Mutating a nanobody against the CinA C-terminal domain-containing protein

Target sequence: MFTNIPGASKVFERGIVCYSNQAKIDLLNVERKSLEIHGAVSENVVKQLAYNIRTLSNVDIGIGISGIAGPTGGTPEKPVGTVYIGFSTEEETQANRFDFNADRILFKKLVLEKIIEHLEQLVKIN

Starting nanobody (both chains are numbered sequentially, without an antibody scheme): QVQLQESGGGLVQPGGSLRLSCAASGTDSFIYYMGWYRQAPGKERELVASINSNGRTKYAESVEGRFTISRDNVKNTLYLQMNSLKPEDTAMYYCRDEISNSWGQGTQVTVSS

Nothing here has been assayed: all structures and all effects on binding are a model's predictions.

Trial 1. The binder receives Y32Q in CDR1 and S50Y and N52H in CDR2. Its Y32 rests against target E31, while its S50 and N52 only graze target Y51 and N29, respectively. Engineered into the starting design, these mutations are predicted to tighten binding greatly, and all are carried forward. Q32 hydrogen-bonds to target E31 and the N29 backbone, Y50 packs and hydrogen-bonds with target Y51, and H52 brushes target T55. Binder F30 shifts from target I37 to E31, binder D28 settles against target H38, and binder S53 and N54 give up some bonding to target N29. Glutamine's amide plausibly suits the polar N29–E31 loop, though no mutation can be credited alone.

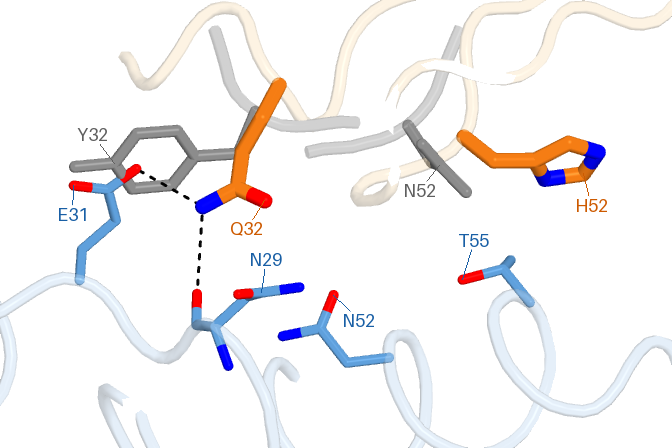
Y32Q and N52H near target N29, E31, N52 and T55, with the old binder laid onto the new pose (old side chains gray, new ones orange, target residues blue). Here and below, any dashes link polar atoms that lie close in one sampled model; some don't hold up in repeat predictions, and the text doesn't count them.

Trial 2. Next come D28F, Y33S and N54T. Binder D28 hydrogen-bonds to target H38, and binder N54 leans on target L56. Binder Y33 lies against target helix residues Q48, Y51 and N52, hydrogen-bonding to Q48, N52 and the N29 backbone. The mutant is classed as strongly affinity-reducing in the prediction and is dropped. No reliable complex emerges, so new contacts cannot be read. Serine is probably too short to link helix and loop as tyrosine does.

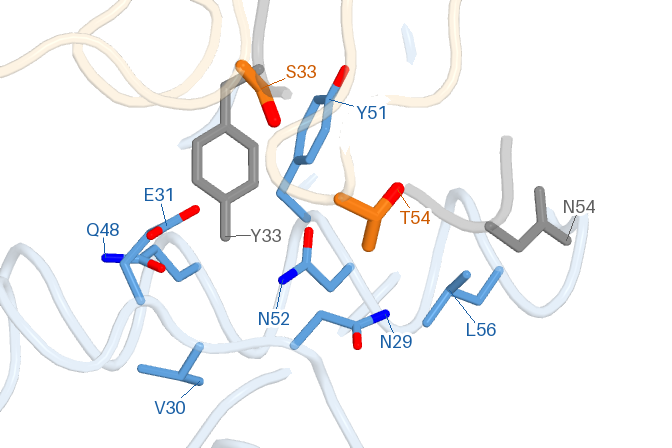
Y33S and N54T with target N29, V30, E31, Q48, Y51, N52 and L56.

Trial 3. The mutations are Y33W, S53L and R96K. Binder Y33 spans the target's helix and loop, S53 hydrogen-bonds to target N29, and R96, in CDR3, to the target's E91 backbone. On a quick pass, the set seems to hurt predicted binding badly, and it is discarded. The model cannot place this binder with confidence. Tryptophan and leucine both add bulk and remove a hydroxyl, which may spoil the polar fit around target N29.

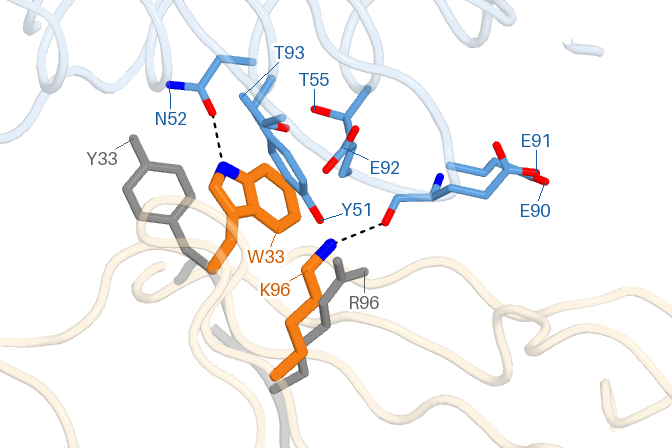
Y33W and R96K with target Y51, N52, T55 and E90 through T93.

Trial 4. This variant carries Q32G, Y50W and R96N. Binder Q32 bonds to the target's N29–E31 loop, Y50 to target Y51, and R96 to the target's E91 backbone. The computed verdict is a severely impaired binder, which is not kept. Its pose is unresolved. Glycine has no side chain to offer the loop, and asparagine likely falls short of arginine's reach.

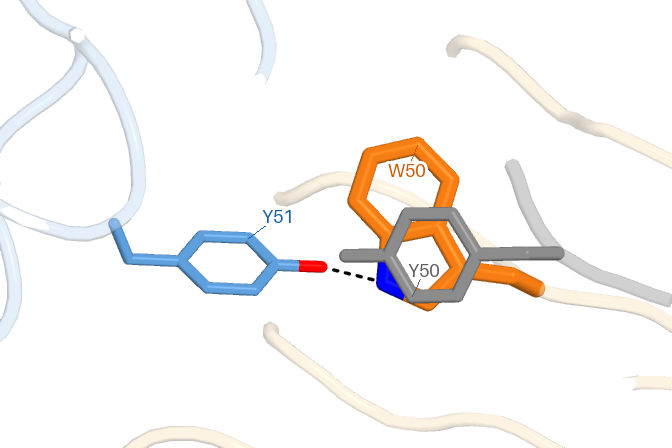
Y50W beside target Y51.

Trial 5. Here we have Y50M, K58I and I99F. Binder Y50 sits on target Y51, and K58 skims target E90. Binder I99 nestles against target K47, Q48 and Y51, with its backbone hydrogen-bonded to K47. Relative to the best design so far, the set is predicted to be highly detrimental and is left behind. No dependable pose results. One possibility is that a rigid phenyl ring overfills the space that isoleucine occupies.

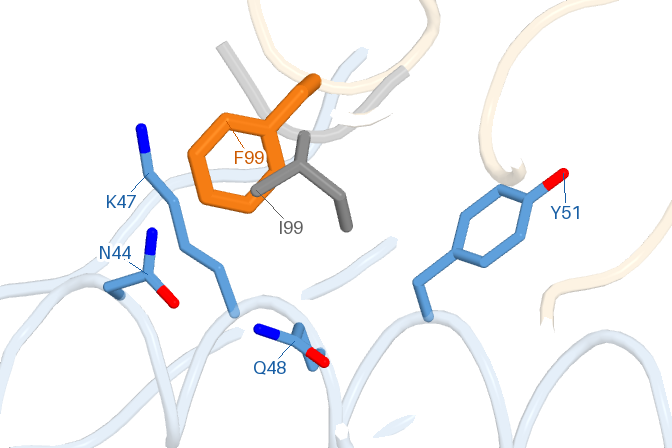
I99F with target N44, K47, Q48 and Y51.

Trial 6. Q32Y, S53T and R96H are combined. Binder Q32 and S53 both hydrogen-bond to the target loop at N29, and R96 reaches the target's E91 backbone. Introduced into the best design so far, the mutations are predicted to loosen binding greatly and are rejected. The binding arrangement remains uncertain. Tyrosine removes the amide at position 32 and histidine shortens the reach at 96, so threonine's extra methyl need not be the cause.

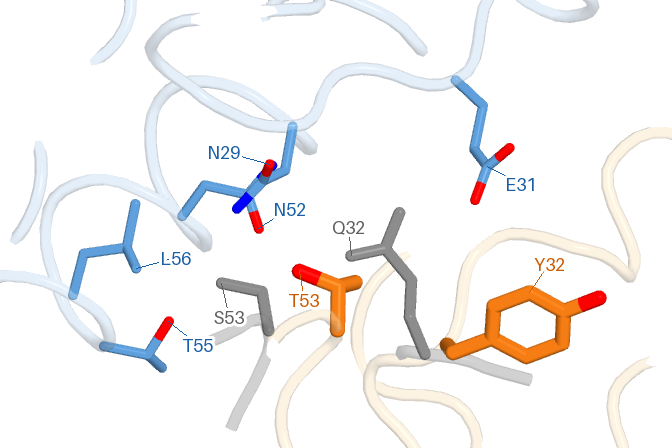
S53T and Q32Y with target N29, E31, N52, T55 and L56, the variant laid onto the earlier design's pose.

Trial 7. The binder takes Y33A, Y50S and N54L. Its Y33 and Y50 both touch target Y51, with Y33 also bonding to target N29, Q48 and N52; its N54 contacts target L56. The predicted classification is strongly affinity-reducing, and the mutations are dropped. The model offers no trustworthy complex. Alanine at 33 is a natural suspect, since it supplies neither the ring for packing nor the hydroxyl for bonding.

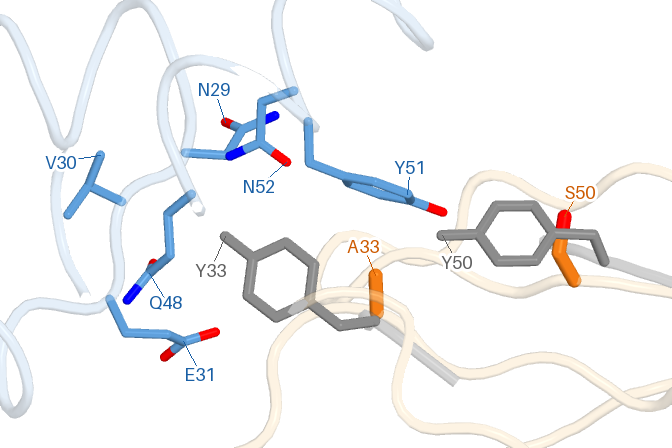
Y33A and Y50S with target N29, V30, E31, Q48, Y51 and N52.

Trial 8. Now consider D28E, R96K and S100L. Binder D28 packs and bonds with target H38, R96 bonds to the target's E91 backbone, and S100 lightly touches target K47. At a glance, these seem to hurt predicted binding plainly, so none is kept. E28 retains the hydrogen bond to H38 without the packing, K96 merely grazes E91, and L100 brushes target N44. Binder Y50 leaves target Y51, while binder H52 packs against target T55 and binder R56 bonds to the target's T55 and L56 backbone. Preserving charge is apparently insufficient; side-chain length and shape may matter too.

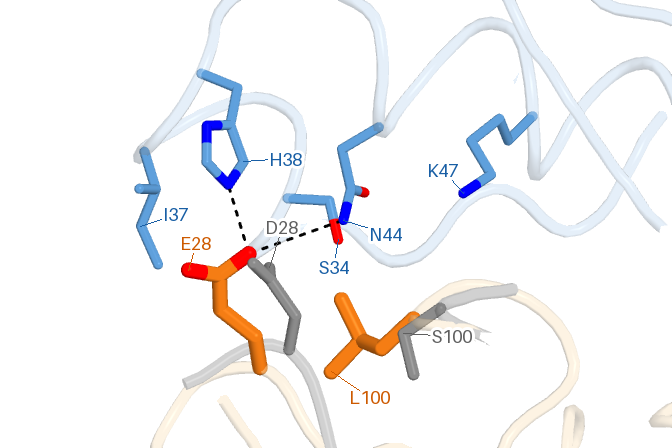
D28E and S100L with target S34, I37, H38, N44 and K47.

Trial 9. Arginine enters through Y33R, K58R and S100R. Binder Y33 is closely engaged with the target's helix and N29, whereas K58 and S100 only skim target E90 and K47, respectively. The model's verdict is a much weaker binder, and it is set aside. No pose is convincing. A flexible, charged chain is probably a poor substitute for the ring at 33, and R100 might be repelled by target K47.

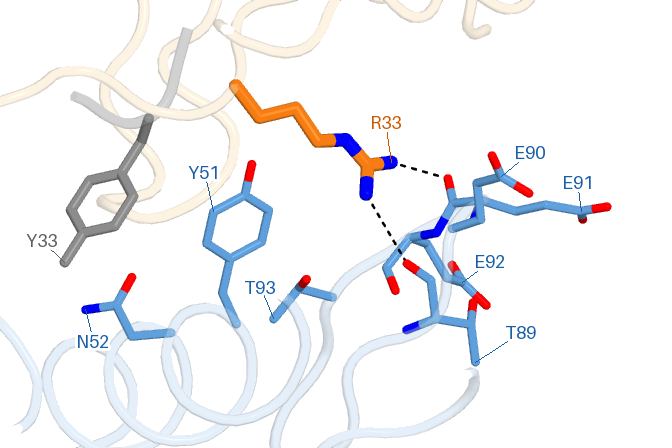
Y33R with target Y51, N52 and T89 through T93.

Trial 10. The mutations are D28G, F30Y and Y50K. Binder D28 engages target H38, F30 lies against target E31 and K33, and Y50 pairs with target Y51. Compared with the best design so far, they are likely detrimental to predicted binding by a clear margin, and they are discarded. G28 makes no lasting contact, Y30 only grazes target S34, N44 and Q48, and K50 comes near the positive target R54. Binder Q32, H52 and S53 add contacts with target E31, T55 and N52, respectively. Lost CDR1 packing and charge repulsion may outweigh these gains.

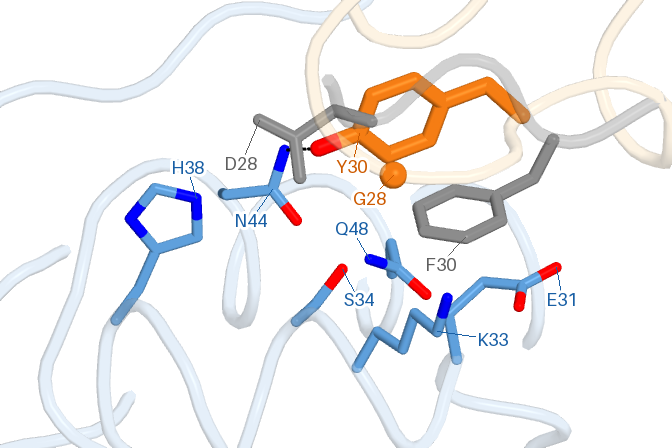
F30Y and D28G with target E31, K33, S34, H38, N44 and Q48.

Trial 11. We turn to F30W, K58N and R96H. Binder F30 packs against target E31 and K33, K58 is just within reach of target E90, and R96 bonds to the target's E91 backbone. Built into the best design so far, the set is predicted to loosen binding sharply and is not retained. W30 keeps the packing and adds a hydrogen bond to target S34, and binder H52 packs against target T55. However, N58 and H96 make no stable contact, and binder N101 loses its bond to the target's T93 backbone. The likely cost is a weakened hold on the target's E90–T93 stretch.

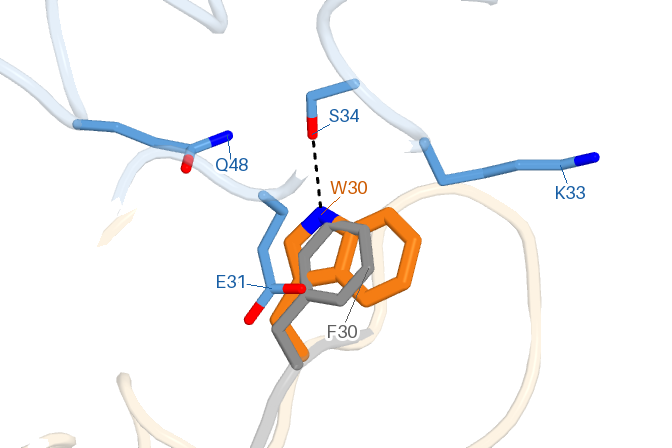
F30W with target E31, K33, S34 and Q48.

Trial 12. This trial joins Q32Y, M34A and Y50S. Binder Q32 bonds to target E31 and the N29 backbone, M34 has no regular target contact, and Y50 rests on target Y51. The mutant is computed to be strongly affinity-reducing and is dropped. Y32 packs against E31 without the hydrogen bonds, while A34 and S50 stay clear of the target. Binder H52 gains contacts with target N52 and L56, and binder D28 loses its packing on target H38. The missing amide may matter; any effect of M34A is not explained by target contacts.

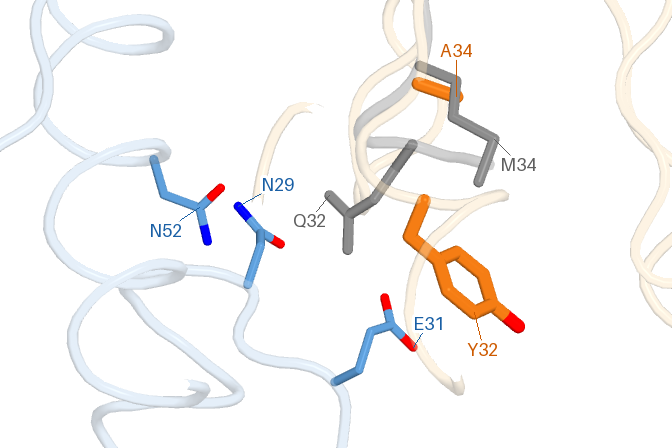
Q32Y and M34A with target N29, E31 and N52.

Trial 13. The changes are Y33R, I99Q and S100A. Binder Y33 and I99 both press on target Q48 and Y51, while S100 grazes target K47. A quick reading of the prediction shows binding badly hurt, and the variant is rejected. Its placement is unreliable. Exchanging a ring and a branched hydrocarbon for flexible polar chains plausibly strips the helix of its close packing partners.

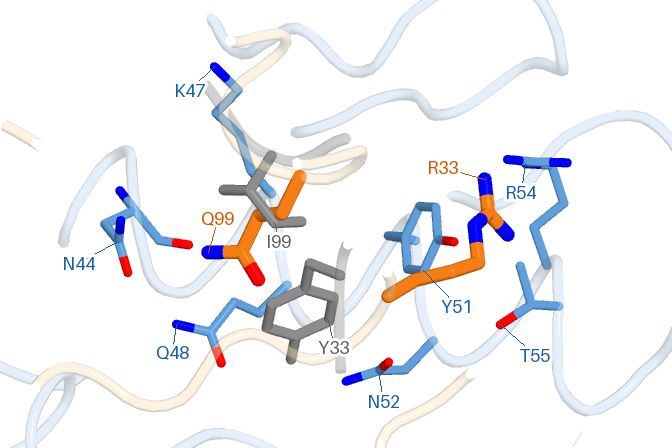
I99Q and Y33R with target N44, K47, Q48, Y51, N52, R54 and T55, the variant laid onto the earlier design's pose.

Trial 14. Next are D28L, S53Y and S100N. Binder D28 and S53 hydrogen-bond to target H38 and N29, respectively, and S100 has only a glancing contact with target K47. The predicted verdict is a heavily impaired binder, which goes no further. The model settles on no clear pose. Leucine's side chain cannot hydrogen-bond to histidine, and tyrosine may be too large for serine's place.

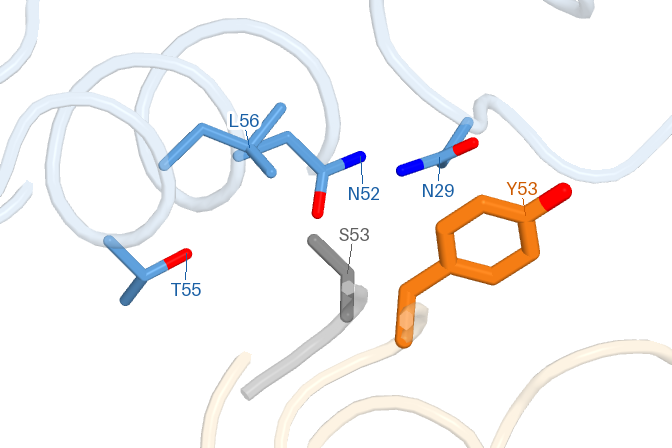
S53Y with target N29, N52, T55 and L56, the variant laid onto the earlier design's pose.

Trial 15. Y50S and H52N restore starting residues and are joined by E98Q in CDR3. Binder Y50 packs and bonds with target Y51, H52 brushes target T55, and E98 packs against target Y51. Relative to the best design so far, the set is predicted to be plainly beneficial, and all of it is carried forward. S50 makes no steady contact, but binder N52 packs against target T55 and bonds to its backbone. Q98 keeps the packing on Y51, hydrogen-bonds to it, and bonds through its own backbone to target T93. A neutral amide may suit the surroundings of the acidic target E90–E92 better than another carboxylate, although the mutations share the credit. Tyrosine at binder position 50 is evidently dispensable here.

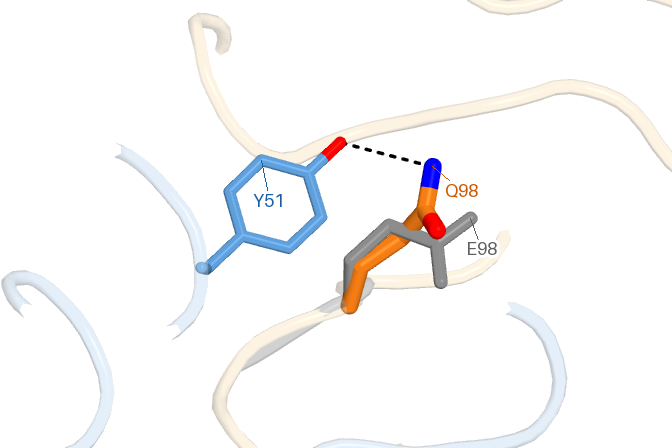
E98Q beside target Y51.

Trial 16. The new background receives Y33Q, N52R and Q98E. Binder Y33 links the target's helix to N29, binder N52 holds target T55, and Q98 engages target Y51 and T93. These mutations are predicted to loosen binding greatly and are discarded. No credible complex is obtained. Losing the ring at 33, crowding T55 with arginine and restoring the charge at 98 could each contribute.

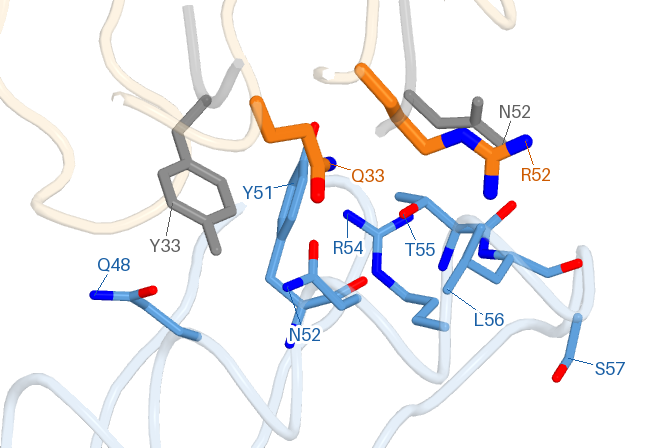
Y33Q and N52R with target Q48, Y51, N52 and R54 through S57, the variant laid onto the earlier design's pose.

Trial 17. The mutations are D28Y, Y33H and Q98L. Binder D28 bonds to target H38, Y33 to target N29, Q48 and N52, and Q98 to target Y51 and T93. The modelled classification is strongly affinity-reducing, and none is adopted. The pose is again in doubt. Histidine keeps a ring but probably lacks tyrosine's reach, and leucine has no polar group for Y51.

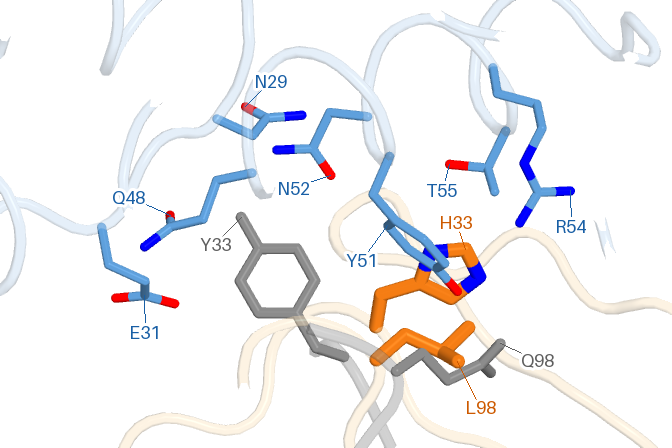
Y33H and Q98L with target N29, E31, Q48, Y51, N52, R54 and T55, the variant laid onto the earlier design's pose.

The best design overall is that of trial 15: QVQLQESGGGLVQPGGSLRLSCAASGTDSFIQYMGWYRQAPGKERELVASINSNGRTKYAESVEGRFTISRDNVKNTLYLQMNSLKPEDTAMYYCRDQISNSWGQGTQVTVSS

It differs from the start only by Y32Q and E98Q, so this pair suffices for a large predicted gain in binding. The modelled interface carries moderate confidence.

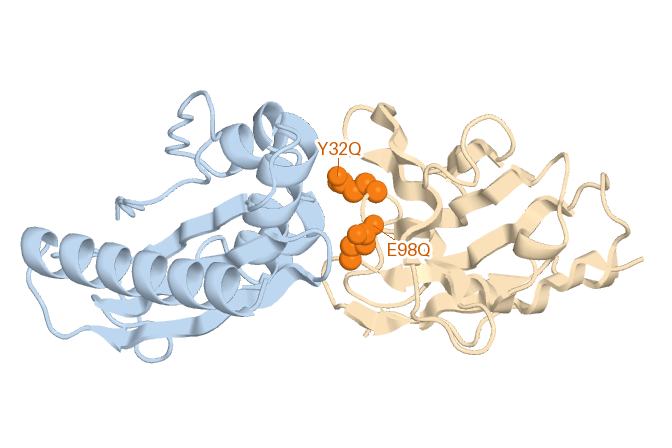
The whole final complex, with the target pale blue, the binder pale orange and the side chains that differ from the start as orange spheres.

What does this target want? At the helix bearing target K47, Q48, Y51 and N52, the predictions favor tyrosine at binder position 33, isoleucine at 99 and glutamine at 98. For the target's N29–E31 loop, they favor glutamine at 32 and a small serine at 53, with F30 packed against target E31 and K33. Binder D28 serves target H38, and binder N52 and N54 meet target T55 and L56. Along the target's E90–T93 stretch, binder K58 forms a salt bridge with E90, while R96 and N101 bond to the backbone of E91 and T93.

The predictions argue most strongly against replacing binder Y33, since every variant that does so lacks a dependable pose. They also disfavor exchanging D28 or R96, even for the same charge, enlarging S53, and placing a positive charge at binder position 50 near target R54. Because the mutations always come in groups, each warning about a single position remains an inference.